A surface that mixes exposed aromatic rings with hydroxyls and arginines asks two things of a binder: to cover the nonpolar patches, and to supply partners for the polar groups buried along with them. A nanobody faced this problem on a DUF1214 domain-containing protein from Pseudomonadota. All structures and outcomes here came from computational prediction, and none from an assay.

Target: MGALGGEELRPHLASITSRASIHSPEGHRHPLRRGRHPHAGEYKLKVNDVPVGGFWSISVYNADGYFEPNDLNAYSLNNVTAKKDKDCSIEVQFGGCTENSVNCLPIVQGWNYMVRLYRPHKETLDGAWKFPAAMLAK

Starting nanobody: QVQLVESGGGLVQAGGSLRLSCAASGFTFSIHNTYWYRQAPGKEREWVAAILANSGYTEYADSVKGRFTISRDNAKNTVYLQMNSLKPEDTAVYYCYVESFFDYWGQGTQVTVSA

Predicted structure:
């Protein structure tokens, strides 16, 4: 209940998607239905102190679950290469990206994103800590 | 159809070397982050190495740092794991993993390191 969409929390890899569900009742993965989600606007999340032994990444997918080609060639972001603010937090923007944008991932109609936490610590696995959800900013 | 096929595993003595390959097909390999994982009997699957698509940045688990090298050849749609100075505790099934919405895993290749 705490995360946007769905979660798969494993000791080696935790995955959090912005979609409501990507699993069948039997737990099988299946193709996503095409959705009609507006791609207008800009969404942001800000995160710090992510409890991982490895690293984390965010990827943006189209409605069918694939990367959508874009002129910025920007599909994923991670805590190793992302620009940090003065307080060491990382702000990620979804949509409204230009060549000068920082930490920005283009979006399309029907988009979703998935956060992956590599070697997540205990508080991620037990739900005491949650990766922040992207919120509409404009 | 997406396929990931690992090869190069086998039996090797401690101190030896092996090179694993993972051949990918059915998707645009060059824009996907790619990883090696391993799973020893009775243990959870653990991350070993990563190579990021957009920068070529590589990272390793502490237990293999300095001994293992991940690399990729986008022209061949292949990711490699060069494993040197192998130890018995490196014995595991090694899996390649491609970061995508559907999380593509290979079927694994066995590496056995004898004392």
């Amino acid at each position: 209940m705490g995360a946007l969409g769905g979660e798969e929390l494993r000791p080696h890899l935790a995955s959090i998607t912005s979609r409501a569900s990507i699993h069948s009742p039997e737990g099988h993965r299946h193709p996503l239905r095409r959705g009609r989600h507006p791609h207008a606007g800009e969404y942001k999340l800000k995160v710090n102190d992510v409890p991982v032994g490895g690293f984390w990444s965010i990827s943006v997918y189209n409605a069918d679950g694939y990367f959508e080609p874009n002129d910025l060639n920007a599909y994923s972001l991670n805590n190793v290469t992302a620009k940090k603010d003065k307080d060491c937090s990382i702000e990620v923007q979804f949509g409204g990206c230009t060549e000068n944008s920082v930490n920005c991932l283009p979006i399309v109609q029907g988009w979703n994103y998935m956060v992956r936490l590599y070697r997540p610590h205990k508080e991620t696995l037990d739900g005491a800590w949650k990766f922040p959800a992207a919120m509409l900013a404009k | 159809q997406v396929q990931l096929v690992e090869s190069g595993g086998g039996l090797v003595q401690a101190g030896g070397s092996l090179r694993l390959s993972c051949a990918a097909s059915g998707f645009t390999f060059s824009i996907h982050n790619t990883y090696w994982y391993r799973q020893a009997p009775g243990k959870e699957r653990e991350w070993v190495a990563a190579i990021l698509a957009n920068s070529g940045y590589t990272e390793y688990a502490d237990s293999v740092k300095g001994r293992f090298t991940i690399s990729r050849d986008n022209a061949k749609n292949t990711v490699y794991l060069q494993m040197n100075s192998l130890k018995p505790e490196d014995t595991a099934v090694y899996y390649c993993y491609v970061e995508s919405f559907f999380d593509y895993w290979g079927q694994g290749t066995q590496v056995t390191v004898s004392a």

Residues are numbered sequentially along each chain, without an antibody scheme, and belong to the binder unless marked as the target's. Initially, CDR1, CDR2 and the framework surrounded target F55, while CDR3 reached target Y61 and R116. Each trial was compared with the reference, the best design up to that point.

## Trial 1: CDR2 and CDR3

E59M+E99Q+F101R ranked far worse and was discarded. E59 had only grazed target V80, but E99 had formed a salt bridge with target R116, and F101 had rested against target Y61, G65 and M114. Removing an acid and adding a cation near an arginine was plausibly unfavorable, though the mutant's placement was too uncertain to show this.

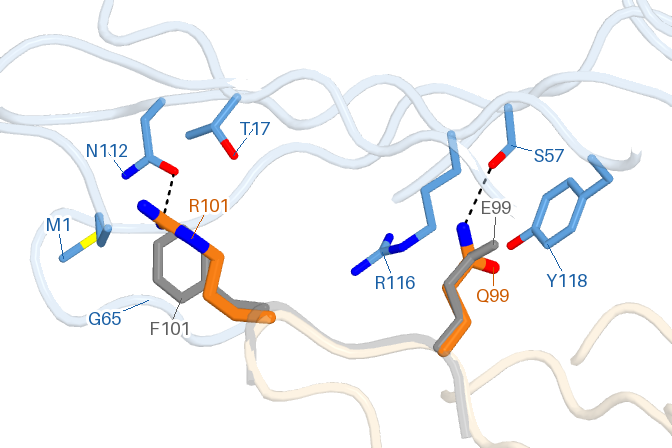
F101R and E99Q near target S57, R116 and Y118, with old side chains gray, new ones orange and target residues blue. The close-ups each come from a single predicted structure, whose polar contacts are dashed; the description keeps to bonds found in a majority of the models.

## Trial 2: Branched side chains

L52V+F101I came out behind in the prediction and was dropped. L52 had touched target F55, and F101 the patch around target Y61. The shorter, β-branched replacements may have lacked reach, but no reliable binding geometry emerged.

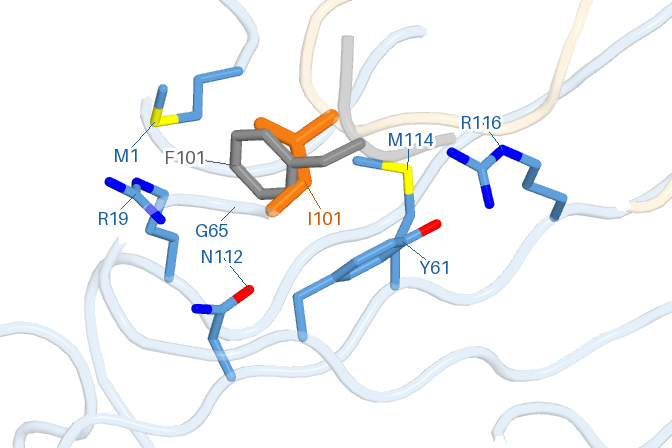
F101I near target Y61, G65 and M114.

## Trial 3: Position 33

N33Y left the ranking essentially unchanged and was not kept. In CDR1, asparagine had brushed target S76. Tyrosine lay against target S57, S76, L77 and N78, hydrogen-bonding to the last three. These additions may merely have repaid the cost of displacing water from polar groups.

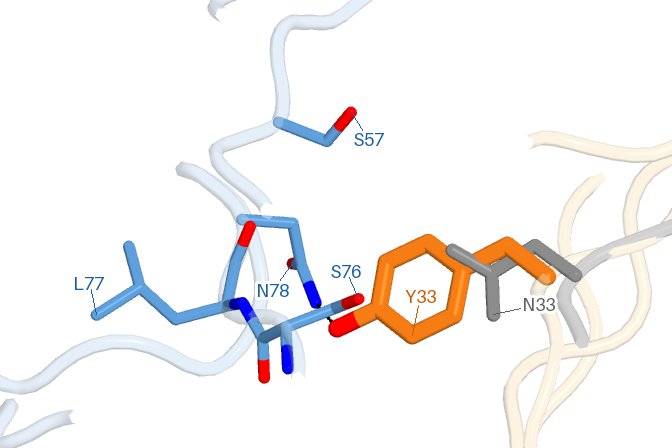
N33Y with target S57, S76, L77 and N78.

## Trial 4: All three loops

Y35L+Y57F+F101E ranked better and became the reference. L35 in CDR1 kept tyrosine's contacts with target F55 and Y118, without the hydrogen bond. F57 in CDR2 touched target T81 as well as V80. E101 gave up target M114 and a backbone hydrogen bond to target Y61, but formed a salt bridge with target R19. This trial alone could not apportion the gain.

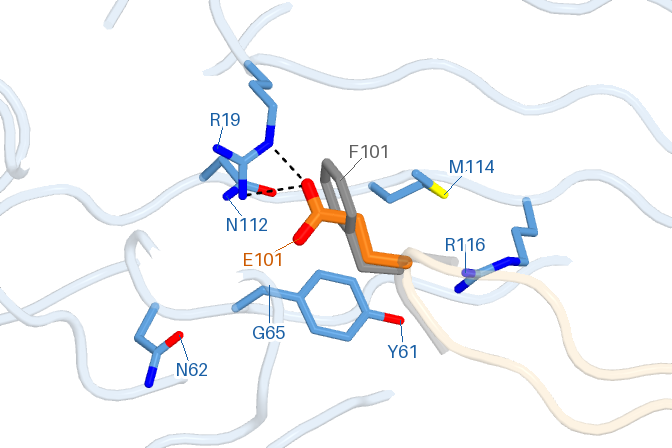
F101E near target R19, Y61 and G65.

## Trial 5: Position 97

Y97P was predicted to impair binding and was rejected. At the base of CDR3, tyrosine had met target L13 and Y118 and hydrogen-bonded to target R116. Proline held none of these, and the binder repositioned. Both the missing phenol and proline's backbone constraint could have contributed.

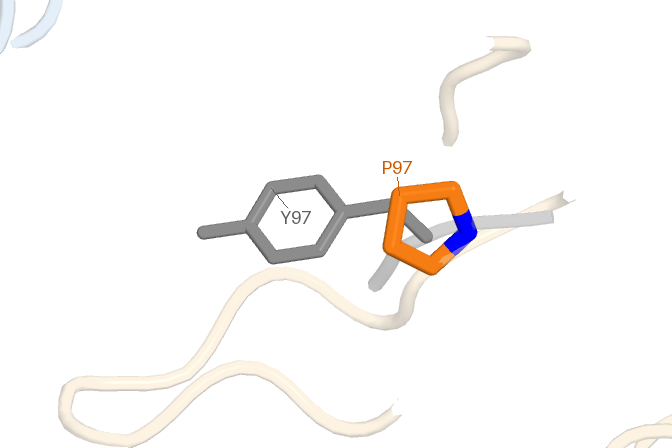
Y97P, with the old binder superimposed on the new pose and no target residue near enough to draw.

## Trial 6: Position 101

E101F came out ahead in the prediction and was adopted. The salt bridge to target R19 disappeared, while the restored ring lay against target I22, Y61 and G65, and its backbone hydrogen-bonded to target R10. Nonpolar coverage apparently outweighed the ion pair. Only Y35L+Y57F now differed from the start, so that pair accounted for the progress.

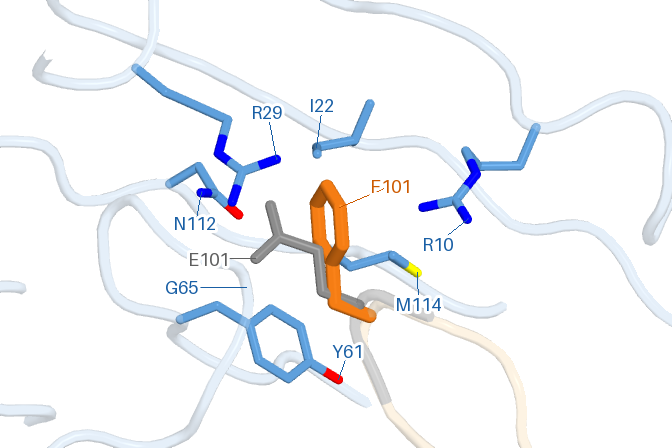
E101F with target R10, I22, Y61 and G65.

## Trial 7: Position 100

With S100Q, the design ranked far worse, and serine stayed. This CDR3 residue's backbone hydrogen bond to target R116 survived, yet the binder moved, and framework Y37 and E46 lost target S18 and T17, respectively. The local contacts offered no explanation; glutamine may have been too large for the loop's conformation.

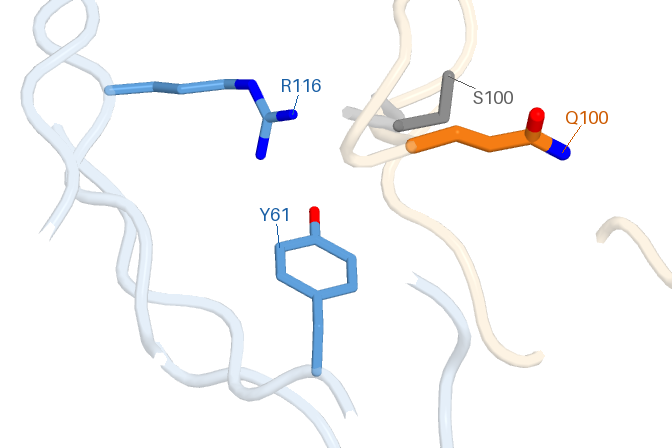
S100Q near target Y61 and R116.

## Trial 8: CDR1 and CDR3

L35I+F102W+Y104N fell behind the reference and was set aside. I35 retained target F55 and Y118, and N104 lost only a marginal contact with target Y66. W102, however, left phenylalanine's place against target G65 and Y66 for target H28. The larger ring may have fitted poorly, although its effect was not isolated.

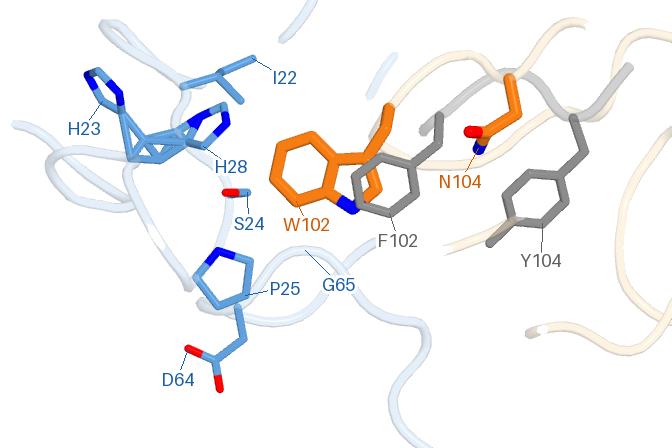
F102W and Y104N near target H28, D64 and G65.

## Trial 9: Positions 31 and 101

I31F+F101E was predicted to impair binding severely and was not retained. In CDR1, F31 added target N73 to isoleucine's partners, target F67 and Y75. E101 regained the salt bridge with target R19 but lost target I22. Glutamate's poorer showing agreed with trial 6, though F31 may have shared the blame.

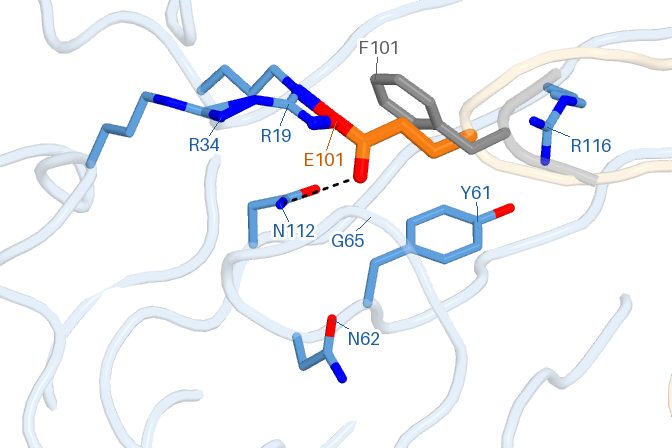
F101E near target R19, Y61 and G65.

## Trial 10: Positions 54, 99 and 102

N54S+E99L+F102W ranked far worse, leaving the reference in place. CDR2 position 54 remained peripheral. L99 touched target R116 and Y118 but could not reproduce glutamate's hydrogen bonds to target S57 and Y118. W102 traded target G65 for R29 and D64, and the binder shifted. Leaving the target's hydroxyls without their acceptor was one plausible cost.

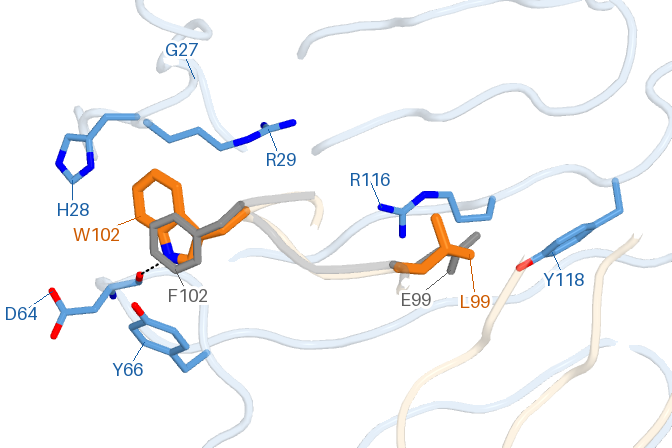
F102W and E99L near target R29, D64, Y66, R116 and Y118, with the old binder superimposed on the new pose.

## Trial 11: Positions 52 and 59

L52F+E59V was predicted to improve binding and gave the new reference. Both CDR2 positions kept their partners: target F55, N78 and V80 for position 52, and target F55 and V80 for position 59. A broader ring and the removal of charge from a hydrophobic patch could each have helped.

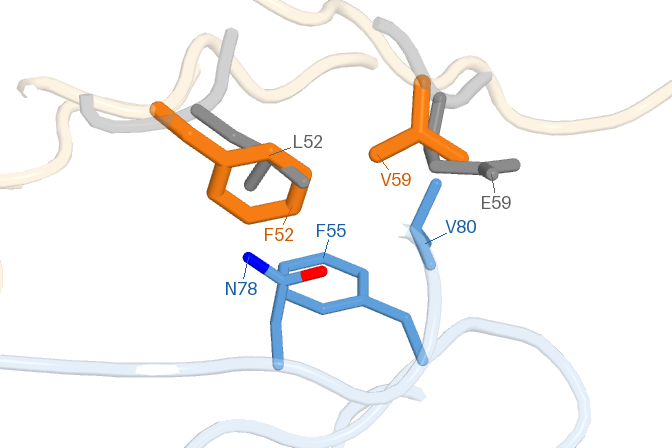
L52F and E59V with target F55, N78 and V80.

## Trial 12: Positions 52, 59 and 102

F52L+V59I+F102H ranked worse and was abandoned. L52 held target F55 but lost N78 and V80, while I59 kept valine's partners. The more polar H102 no longer settled against target G65 and Y66. Reduced nonpolar coverage at either 52 or 102 could explain the decline.

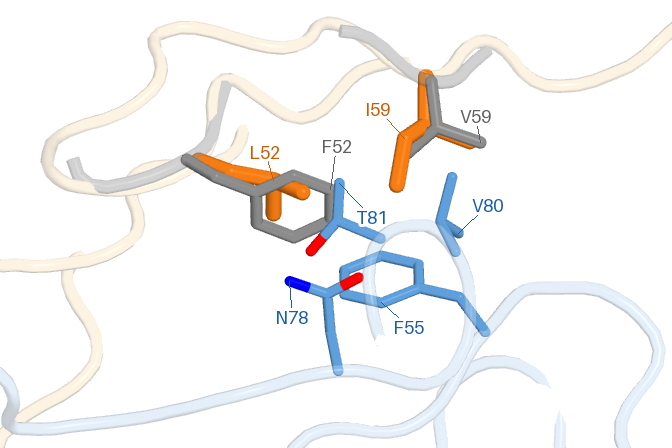
F52L and V59I near target F55, N78 and V80.

## Trial 13: Position 54

N54D made no appreciable difference to the prediction, so asparagine remained. It had lacked a consistent partner, and aspartate only skimmed target S76. The new charge probably stayed in water.

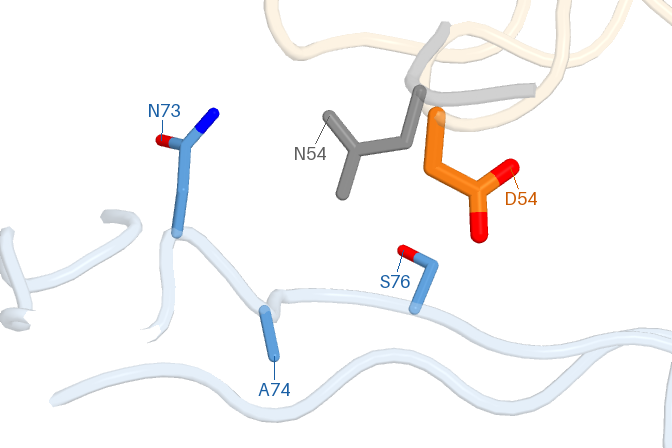
N54D near target N73, A74 and S76.

## Trial 14: Positions 55, 59 and 103

S55N+V59L+D103T came out behind and was not carried forward. Position 55 in CDR2 stayed at the fringe of target T81. L59 lost target V80, and T103 in CDR3 lost aspartate's salt bridge to target R116. Escaping the nearby like charge of target E8 apparently did not offset these losses.

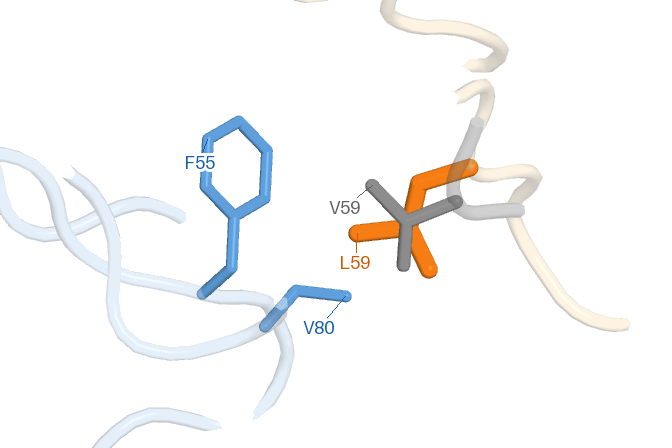
V59L with target F55 and V80.

## Trial 15: Positions 35, 52 and 97

L35T+F52L+Y97I ranked below the reference and was rejected. T35 lost target F55 and Y118, L52 lost target V80, and I97 lost target R116 and Y118. The binder moved, perhaps because smaller side chains withdrew support from several places at once.

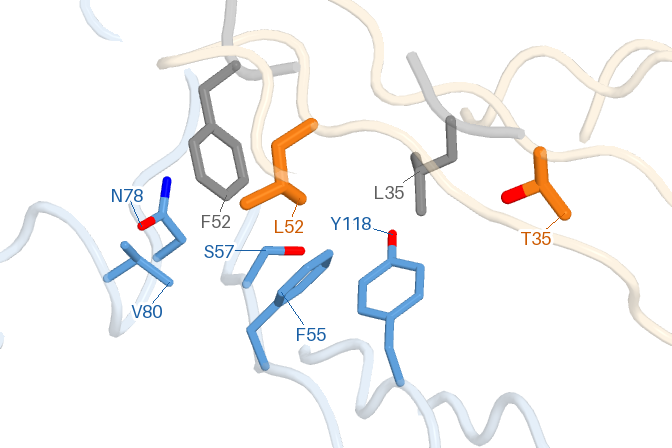
F52L and L35T near target F55, V80 and Y118.

## What the target favored

The best design came from trial 11 and carried Y35L+L52F+Y57F+E59V. It ranked far better than the start, with a confidently predicted interface.

Final nanobody: QVQLVESGGGLVQAGGSLRLSCAASGFTFSIHNTLWYRQAPGKEREWVAAIFANSGFTVYADSVKGRFTISRDNAKNTVYLQMNSLKPEDTAVYYCYVESFFDYWGQGTQVTVSA

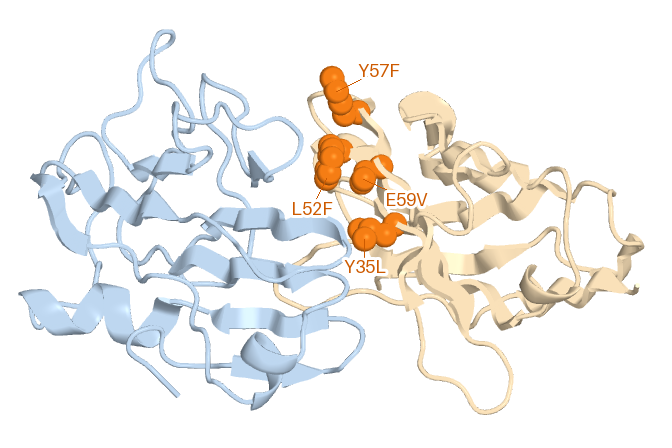
The final complex, with the target pale blue, the binder pale orange and side chains differing from the start as orange spheres.

The predictions favored hydrophobic cover over target F55, V80 and Y118: leucine at 35, phenylalanine at 52 and 57, and valine at 59, supported by framework W47. These mutations were gained in pairs, so their individual worth remained uncertain.

In CDR3, the predictions favored the original residues. Y97, E99, the backbone of S100 and D103 supplied polar partners around target R116, while F101 and F102 covered target Y61, G65 and Y66. The clearest things to avoid were proline at 97, glutamine at 100 and glutamate at 101. Combined mutations also argued, less directly, against removing the acids at 99 and 103 or replacing F102 with tryptophan or histidine. Neither extra hydrogen bonds at 33 nor a charge at 54 brought a predicted benefit.